Minibinder design against a Nostoc MpsC domain protein

The surface covered by the binder was mostly β-strand, with exposed hydrophobic side chains bordered by polar and charged ones. It belonged to a Na+-translocating membrane potential-generating system MpsC domain-containing protein from Nostoc, and the sequence used may be a single domain of that protein. All structures and binding outcomes described here were computed, not measured.

Target sequence: MIQPTLGQLETEISDQVKNLYNQRLGQPPSQIICHFFDNEIVISLENSVTPVEETLLQGGYDNLAEQVRLYLDKLIKPQLKKIIEEIVGKPVLDLMTNTNLATGRTGIIVVLKSII

Starting binder, 73 residues: MLEELFRRLREAVERLSSRESRSSARFLRVAYRALYRFYRRNGGRKRRLRGKFRSFASFIPDFREPLEEFDRL

Folding the sequences together gives this model.
């Protein structure tokens, strides 16, 4: 059985995460960077704020935009977990997200059961 | 050099942690620990660290100046 390199895993994760965000949020990130740190994966998304969130921010409804993002991030987490588990072939113990609406960046941290 | 940038990064993370939501604070701390552990285990090699450092530091609004210093090293 052929095992992918870390670089191949990073590319596959980036592609699948971009597709997921496009499918679920209608907003593909402009750039995705994926890095492995032993048993953790850090994924950075640029330009991840949706048009609805931008409209709310422009209207001065910052708290509402933040609530929208909170629930969008919650909804996408289970699908992120499944995608990562399928690609790396290891259980995901924890998955964290953080989006800064002012910068449009989303960070994702994945904690794996074991080092790849 | 890099140790000082990591110390400044840790301080920035702690400052943000006191002003951010609990989940944002947890995210930053976990990311910092992963990055620092990687740095230590890889003997401080800058090349392997550059992309990872940049990616993490971009989540910290007031870390622009130290990030520029890292790029020069």
């Amino acid at each position: 059985m052929i095992q992918p390199t870390l670089g191949q895993l990073e590319t596959e994760i980036s592609d699948q995460v971009k597709n997921l965000y496009n499918q679920r949020l209608g907003q593909p990130p402009s750039q995705i960077i994926c890095h492995f740190f032993d048993n953790e994966i850090v994924i950075s998304l640029e330009n991840s704020v949706t048009p609805v969130e931008e409209t709310l921010l422009q209207g001065g409804y910052d708290n509402l935009a933040e609530q929208v993002r909170l629930y969008l991030d919650k909804l996408i987490k289970p699908q992120l977990k499944k995608i990562i588990e399928e690609i790396v072939g290891k259980p995901v113990l924890d998955l964290m997200t953080n989006t800064n609406l002012a910068t449009g960046r989303t960070g994702i941290i994945v904690v794996l059961k074991s080092i790849i | 050099m890099l140790e000082e940038l990591f110390r400044r990064l840790r301080e920035a993370v702690e400052r943000l942690s006191s002003r951010e939501s609990r989940s944002s604070a947890r995210f930053l701390r976990v990311a910092y620990r992963a990055l620092y552990r990687f740095y230590r285990r890889n003997g401080g090699r800058k090349r392997r660290l550059r992309g990872k450092f940049r990616s993490f530091a971009s989540f910290i609004p007031d870390f622009r100046e130290p990030l520029e210093e890292f790029d020069r090293l």

At the start, the binder's second helix lay across target Met96, Ile109 and Phe37, while its third helix ran from target His35 to Arg105. Each design made one change to the parent sequence, meaning the best binder found up to that point.

Design 1. In simulations of the complex, the Ser24→His variant was predicted to bind about as favorably as the parent sequence. Ser24, in the second helix, had donated or accepted a hydrogen bond with target Asn98. The histidine variant could not be placed reliably, so whether its ring took over that bond was unknown. Serine was kept.

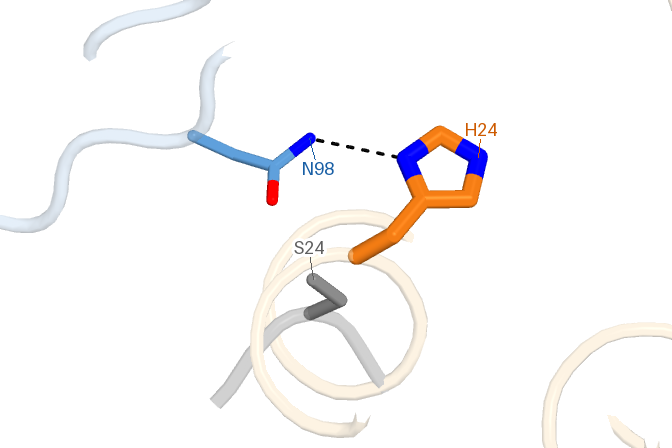
Ser24→His beside target Asn98, with the old side chain in gray, the new one in orange and the target's residues in blue. The close-ups each come from a single predicted structure, whose polar contacts are dashed; the text follows the consensus of the predictions, so the two can differ.

Design 2. Lys52→Arg appeared to boost predicted binding. This third-helix lysine had rested against target His35 and Phe37. Arginine kept those contacts and added a hydrogen bond to the backbone of target Phe36, although binder Phe59 lost touch with target Arg105. The guanidinium group offers more hydrogen-bond donors at the same charge, which probably explained the gain. Arg52 entered the parent sequence.

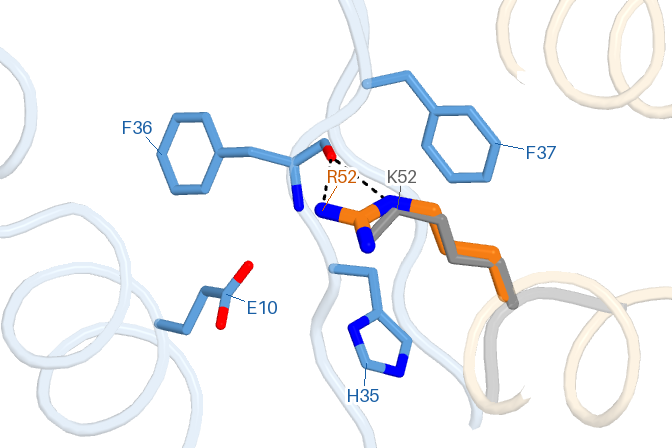
Lys52→Arg with target Glu10, His35, Phe36 and Phe37.

Design 3. Arg26→Val weakened the modelled interaction with the target. From the second helix, arginine had formed a salt bridge with target Asp94 and lain against Met96. No trustworthy pose emerged for the variant, but a short, uncharged valine could not form that bridge and would probably reach less of the methionine. Arginine stayed.

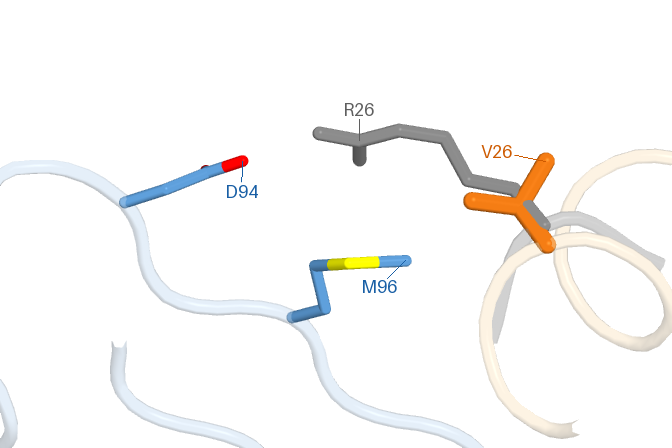
Arg26→Val with target Asp94 and Met96.

Design 4. Phe27→Val left the binder's predicted hold much looser than that of the parent sequence. The phenylalanine ring, on the second helix, had spanned two target strands, covering Met96 to Asn98 and Gly107 to Ile109. The variant's position was uncertain. Since glycine has no side chain, the target presumably offered a hollow here that a ring could fill and valine could not. The change was dropped.

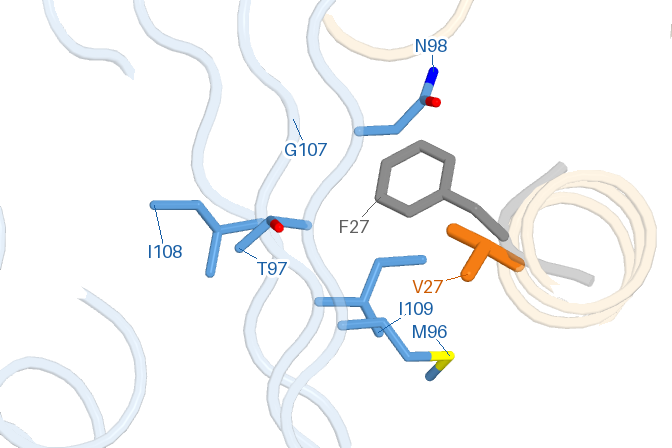
Phe27→Val laid onto the earlier design's pose, with target Met96 to Asn98 and Gly107 to Ile109.

Design 5. Set against the parent sequence, Ala31→Val fell far short in predicted binding. Ala31, one turn along from Phe27, had only grazed target Ile109. The valine variant gave no dependable pose. Its branched side chain may have been too bulky where the helix passed close to the strand, and alanine was retained.

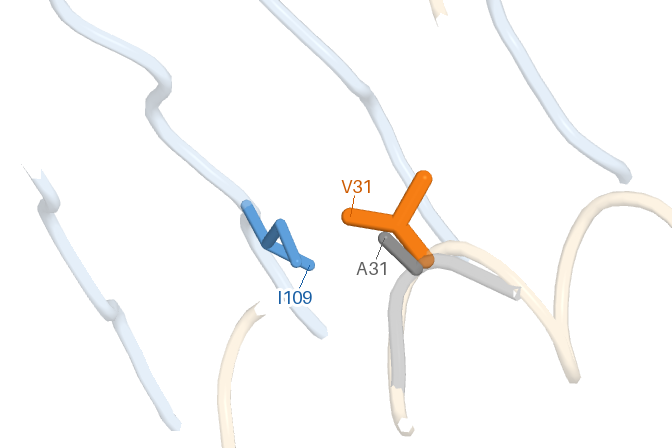
Ala31→Val beside target Ile109.

Design 6. The Ser55→Val variant was predicted to bind more favorably than the parent sequence. Serine, in the third helix, had made only slight contact with target Ile33, His35 and Ser44, whereas valine settled against Ile33, His35, Phe37 and Val42. Replacing a small polar group with a nonpolar one likely suited this largely hydrophobic patch. Elsewhere, binder Phe56 reached target Ile109 and Phe59 reached Thr106, while binder Phe27 lost Ile108 and Arg64 approached the like-charged Arg105. Val55 was carried forward.

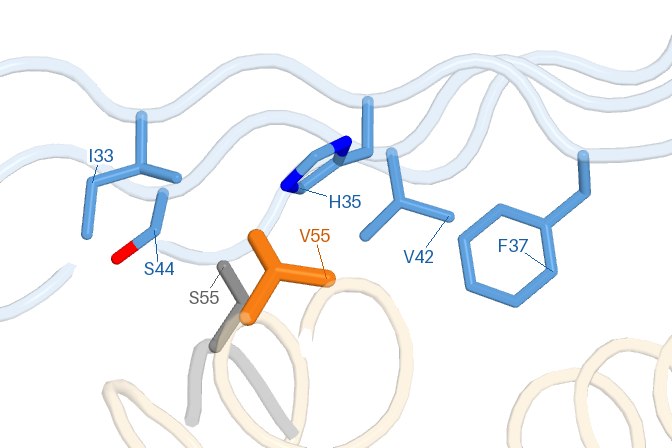
Ser55→Val with target Ile33, His35, Phe37, Val42 and Ser44.

Design 7. According to the calculations, Arg52→Phe appeared to compromise predicted binding severely. The ring lay against target Phe37 and Val42 but could not reproduce arginine's hydrogen bond to the Phe36 backbone. The salt bridge from binder Arg26 to target Asp94 also vanished, as did the contacts of binder Ala34 with Glu40 and Val55 with His35. Hydrophobic contact seemed a poor substitute for the polar anchor, and arginine remained.

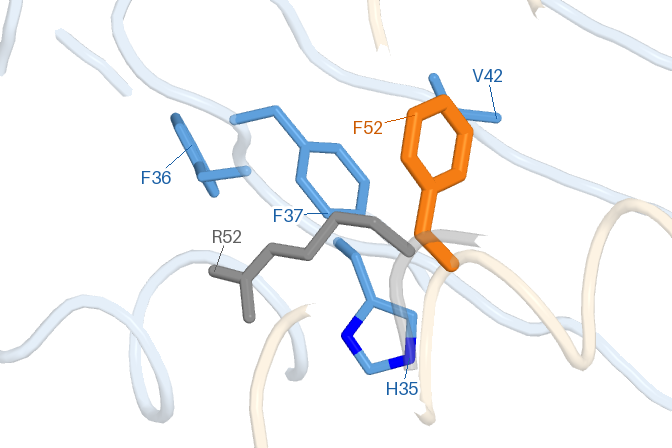
Arg52→Phe with target His35, Phe36, Phe37 and Val42.

Design 8. Arg52→Tyr greatly weakened the predicted interaction. No credible arrangement of the complex was found to compare with arginine's grip on target Phe36 and Phe37. Tyrosine can donate a hydrogen bond, but it lacks arginine's charge and flexibility, either of which may have mattered. The parent sequence was unchanged.

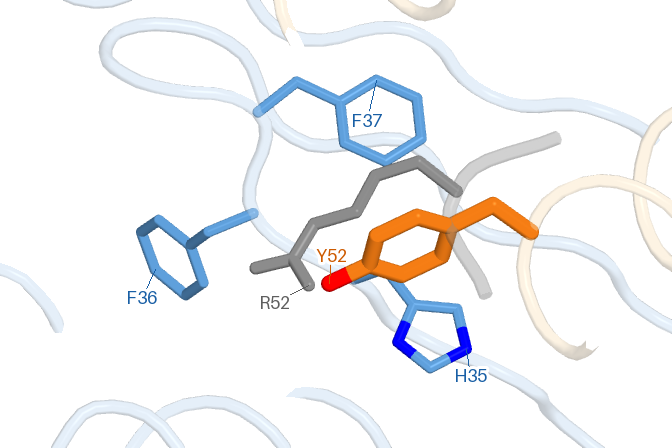
Arg52→Tyr with target His35, Phe36 and Phe37.

Design 9. Phe38→Leu made the computed hold on the target much looser. Phe38, in the second helix, had pressed against target Phe37, whereas leucine only brushed Phe37 and Asp38. Binder Arg41 gained contact with target Asp38, but binder Val55 lost Phe37 and Phe59 lost Thr106. A broad aromatic side chain probably covered the target's ring better than a smaller aliphatic one. Phenylalanine was kept.

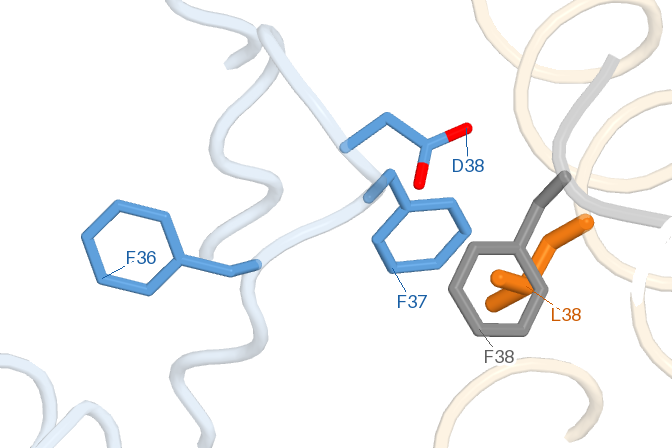
Phe38→Leu with target Phe36, Phe37 and Asp38.

Design 10. In predicted binding, Ala34→Leu roughly matched the parent sequence. Both side chains touched target Phe37 and Glu40 from the second helix, and the variant also showed a salt bridge between binder Arg37 and target Asp38. There seemed to be room for a larger residue, but little to gain from nonpolar bulk beside a carboxylate. Leucine was not adopted.

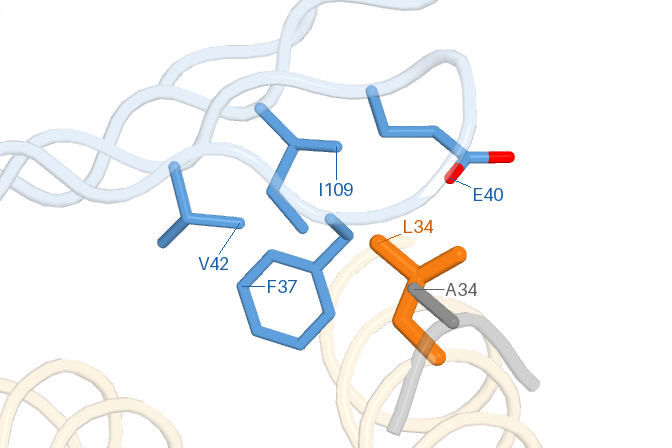
Ala34→Leu with target Phe37, Glu40, Val42 and Ile109.

Design 11. In simulations of the complex, the Phe56→Val variant was predicted to bind more favorably than the parent sequence. This third-helix phenylalanine had touched target Phe37, Val42 and Ile109, and valine kept only Phe37, so the local contacts did not explain the gain. Removing the ring may have let the binder settle differently. Binder Arg52 gained a salt bridge with target Glu10, Arg54 met Ile33 and Phe27 regained Ile108, while binder Ala34, Val55 and Phe59 lost target Glu40, His35 and Thr106, respectively. Val56 joined the parent sequence.

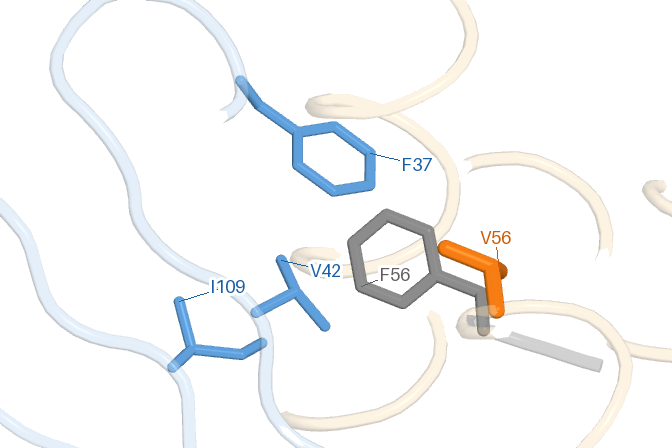
Phe56→Val with target Phe37, Val42 and Ile109.

Design 12. Phe27→Trp appeared to reduce binding in the model. Tryptophan covered the same target residues as phenylalanine and added hydrogen bonds to the backbone of Met96 and Gly107. In the third helix, however, Val55 lost target Ile43 and Phe59 exchanged Val42 for Thr106. The larger ring may have disturbed the fit of that neighboring helix enough to outweigh the new bonds. Phe27 stayed.

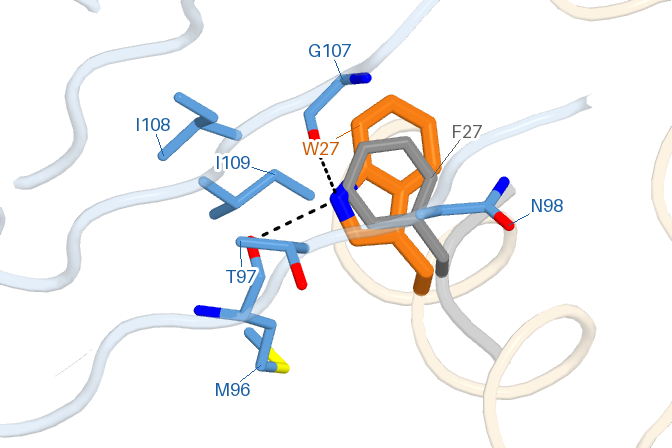
Phe27→Trp with target Met96 to Asn98 and Gly107 to Ile109.

Design 13. Phe27→Asn sharply weakened the computed interaction. The variant could not be positioned with confidence. A small polar amide was presumably unable to replace the ring's broad contact across target Met96, Gly107 and Ile109, and the change was discarded.

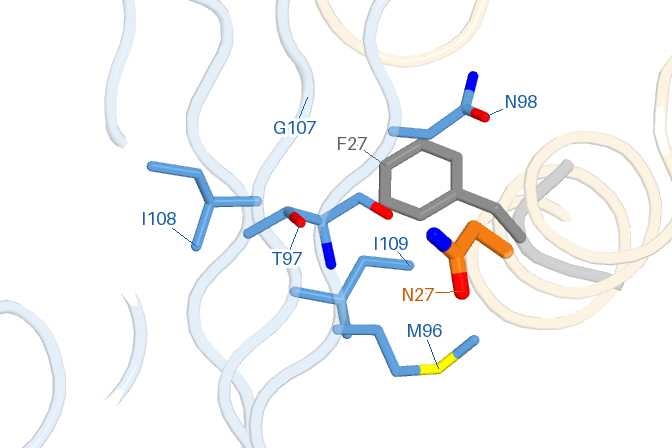
Phe27→Asn laid onto the earlier design's pose, with target Met96 to Asn98 and Gly107 to Ile109.

Design 14. Phe27→His left the predicted hold far looser than in the parent sequence. Histidine still touched target Asn98, Gly107 and Ile109 but missed Met96, Thr97 and Ile108, and binder Phe59 lost target Arg105. A ring alone was apparently not enough, since this smaller, more polar one covered only part of the site. Phenylalanine was retained.

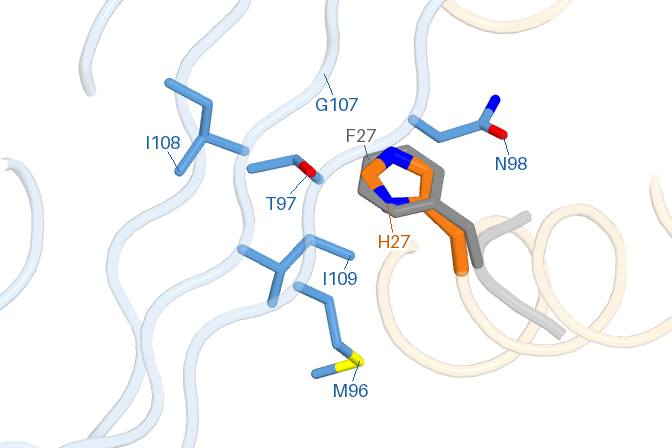
Phe27→His with target Met96 to Asn98 and Gly107 to Ile109.

Design 15. Arg52→Tyr, now tried with Val56 in place, performed far below the parent sequence in the predictions. Tyrosine lay against target Phe37 and Val42 and hydrogen-bonded to Glu40, but gave up the Glu10 salt bridge, the His35 contact and the Phe36 backbone bond. Binder Phe27, Leu35 and Arg54 also lost contacts. As in design 7, a ring that sat by Val42 seemed unable to do arginine's job, and Arg52 stayed.

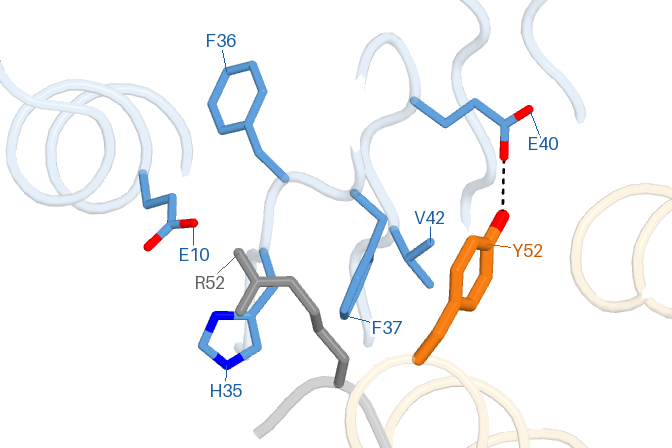
Arg52→Tyr with target Glu10, His35, Phe36, Phe37, Glu40 and Val42.

Design 16. The Ala31→Glu variant was predicted to bind much less favorably than the parent sequence. Alanine had just reached target Ile109, and the variant had no reliable pose. Placing a charge by that hydrophobic residue could have been costly, but since valine had also fared badly, lack of space was the simpler inference. Alanine was kept.

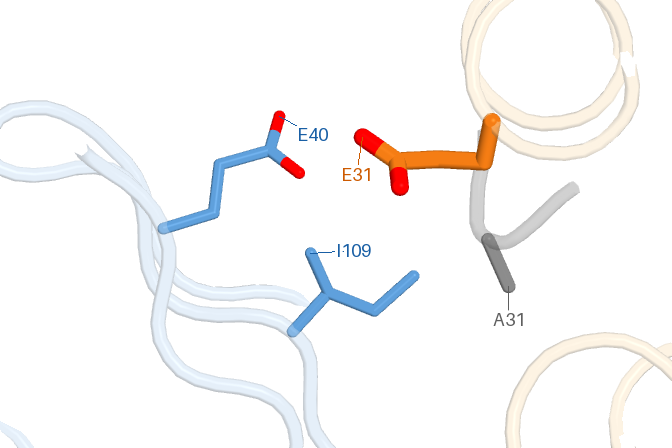
Ala31→Glu with target Glu40 and Ile109.

Design 17. Ala34→Thr appeared to improve computed binding. In this parent sequence, alanine had only skimmed target Phe37 and Glu40. Threonine made firmer contact with both and hydrogen-bonded to Glu40. Its pairing of a methyl and a hydroxyl group probably suited this border between a ring and a carboxylate better than leucine had, though leucine was tried in an earlier parent. Thr34 was adopted.

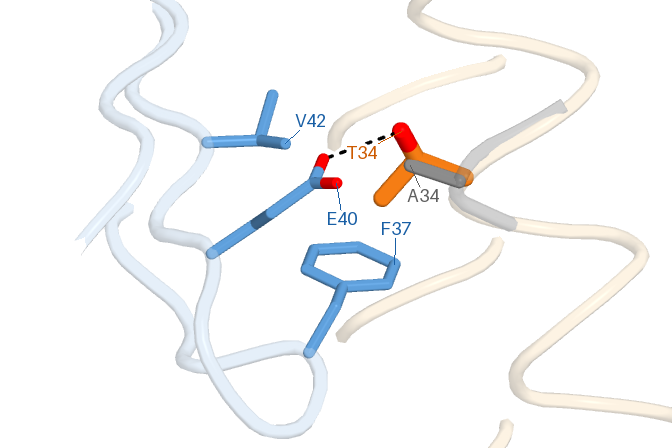
Ala34→Thr with target Phe37, Glu40 and Val42.

The best design overall was design 17, which carried Ala34→Thr, Lys52→Arg, Ser55→Val and Phe56→Val. It was predicted to bind far better than the starting binder, and its interface was modelled with confidence.

Final binder: MLEELFRRLREAVERLSSRESRSSARFLRVAYRTLYRFYRRNGGRKRRLRGRFRVVASFIPDFREPLEEFDRL

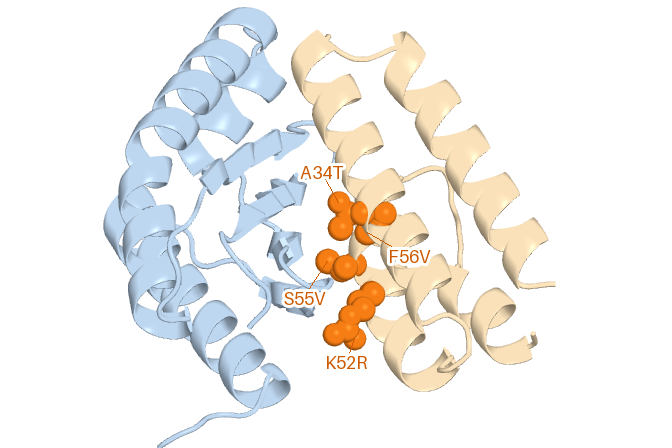
The whole final complex, with the target in pale blue, the binder in pale orange and the side chains that differ from the start as orange spheres.

Taken together, the predictions favored a binder that covered two hydrophobic areas of the target. Over target Met96, Gly107 and Ile109, they favored phenylalanine at binder position 27, where smaller or more polar residues were very costly and tryptophan was also worse. Position 31 did best as alanine, with neither valine nor glutamate tolerated. Around target Phe37, Val42 and Ile33, they favored an aromatic ring at binder position 38 and compact valines at 55 and 56, rather than serine at 55 or a bulky ring at 56.

At the edges of these areas, the predictions favored side chains able to make polar contacts. Binder position 52 called for arginine, reaching target Glu10 and the Phe36 backbone, and the aromatic replacements tried there were ones to avoid. Threonine at 34 suited target Glu40. Arginine was preferred to valine at 26, although its salt bridge with target Asp94 was absent from the final model. Binder Arg37, Arg41, Ser58 and Phe59 also contacted the target in that model but were never varied, so their best side chains remained unknown.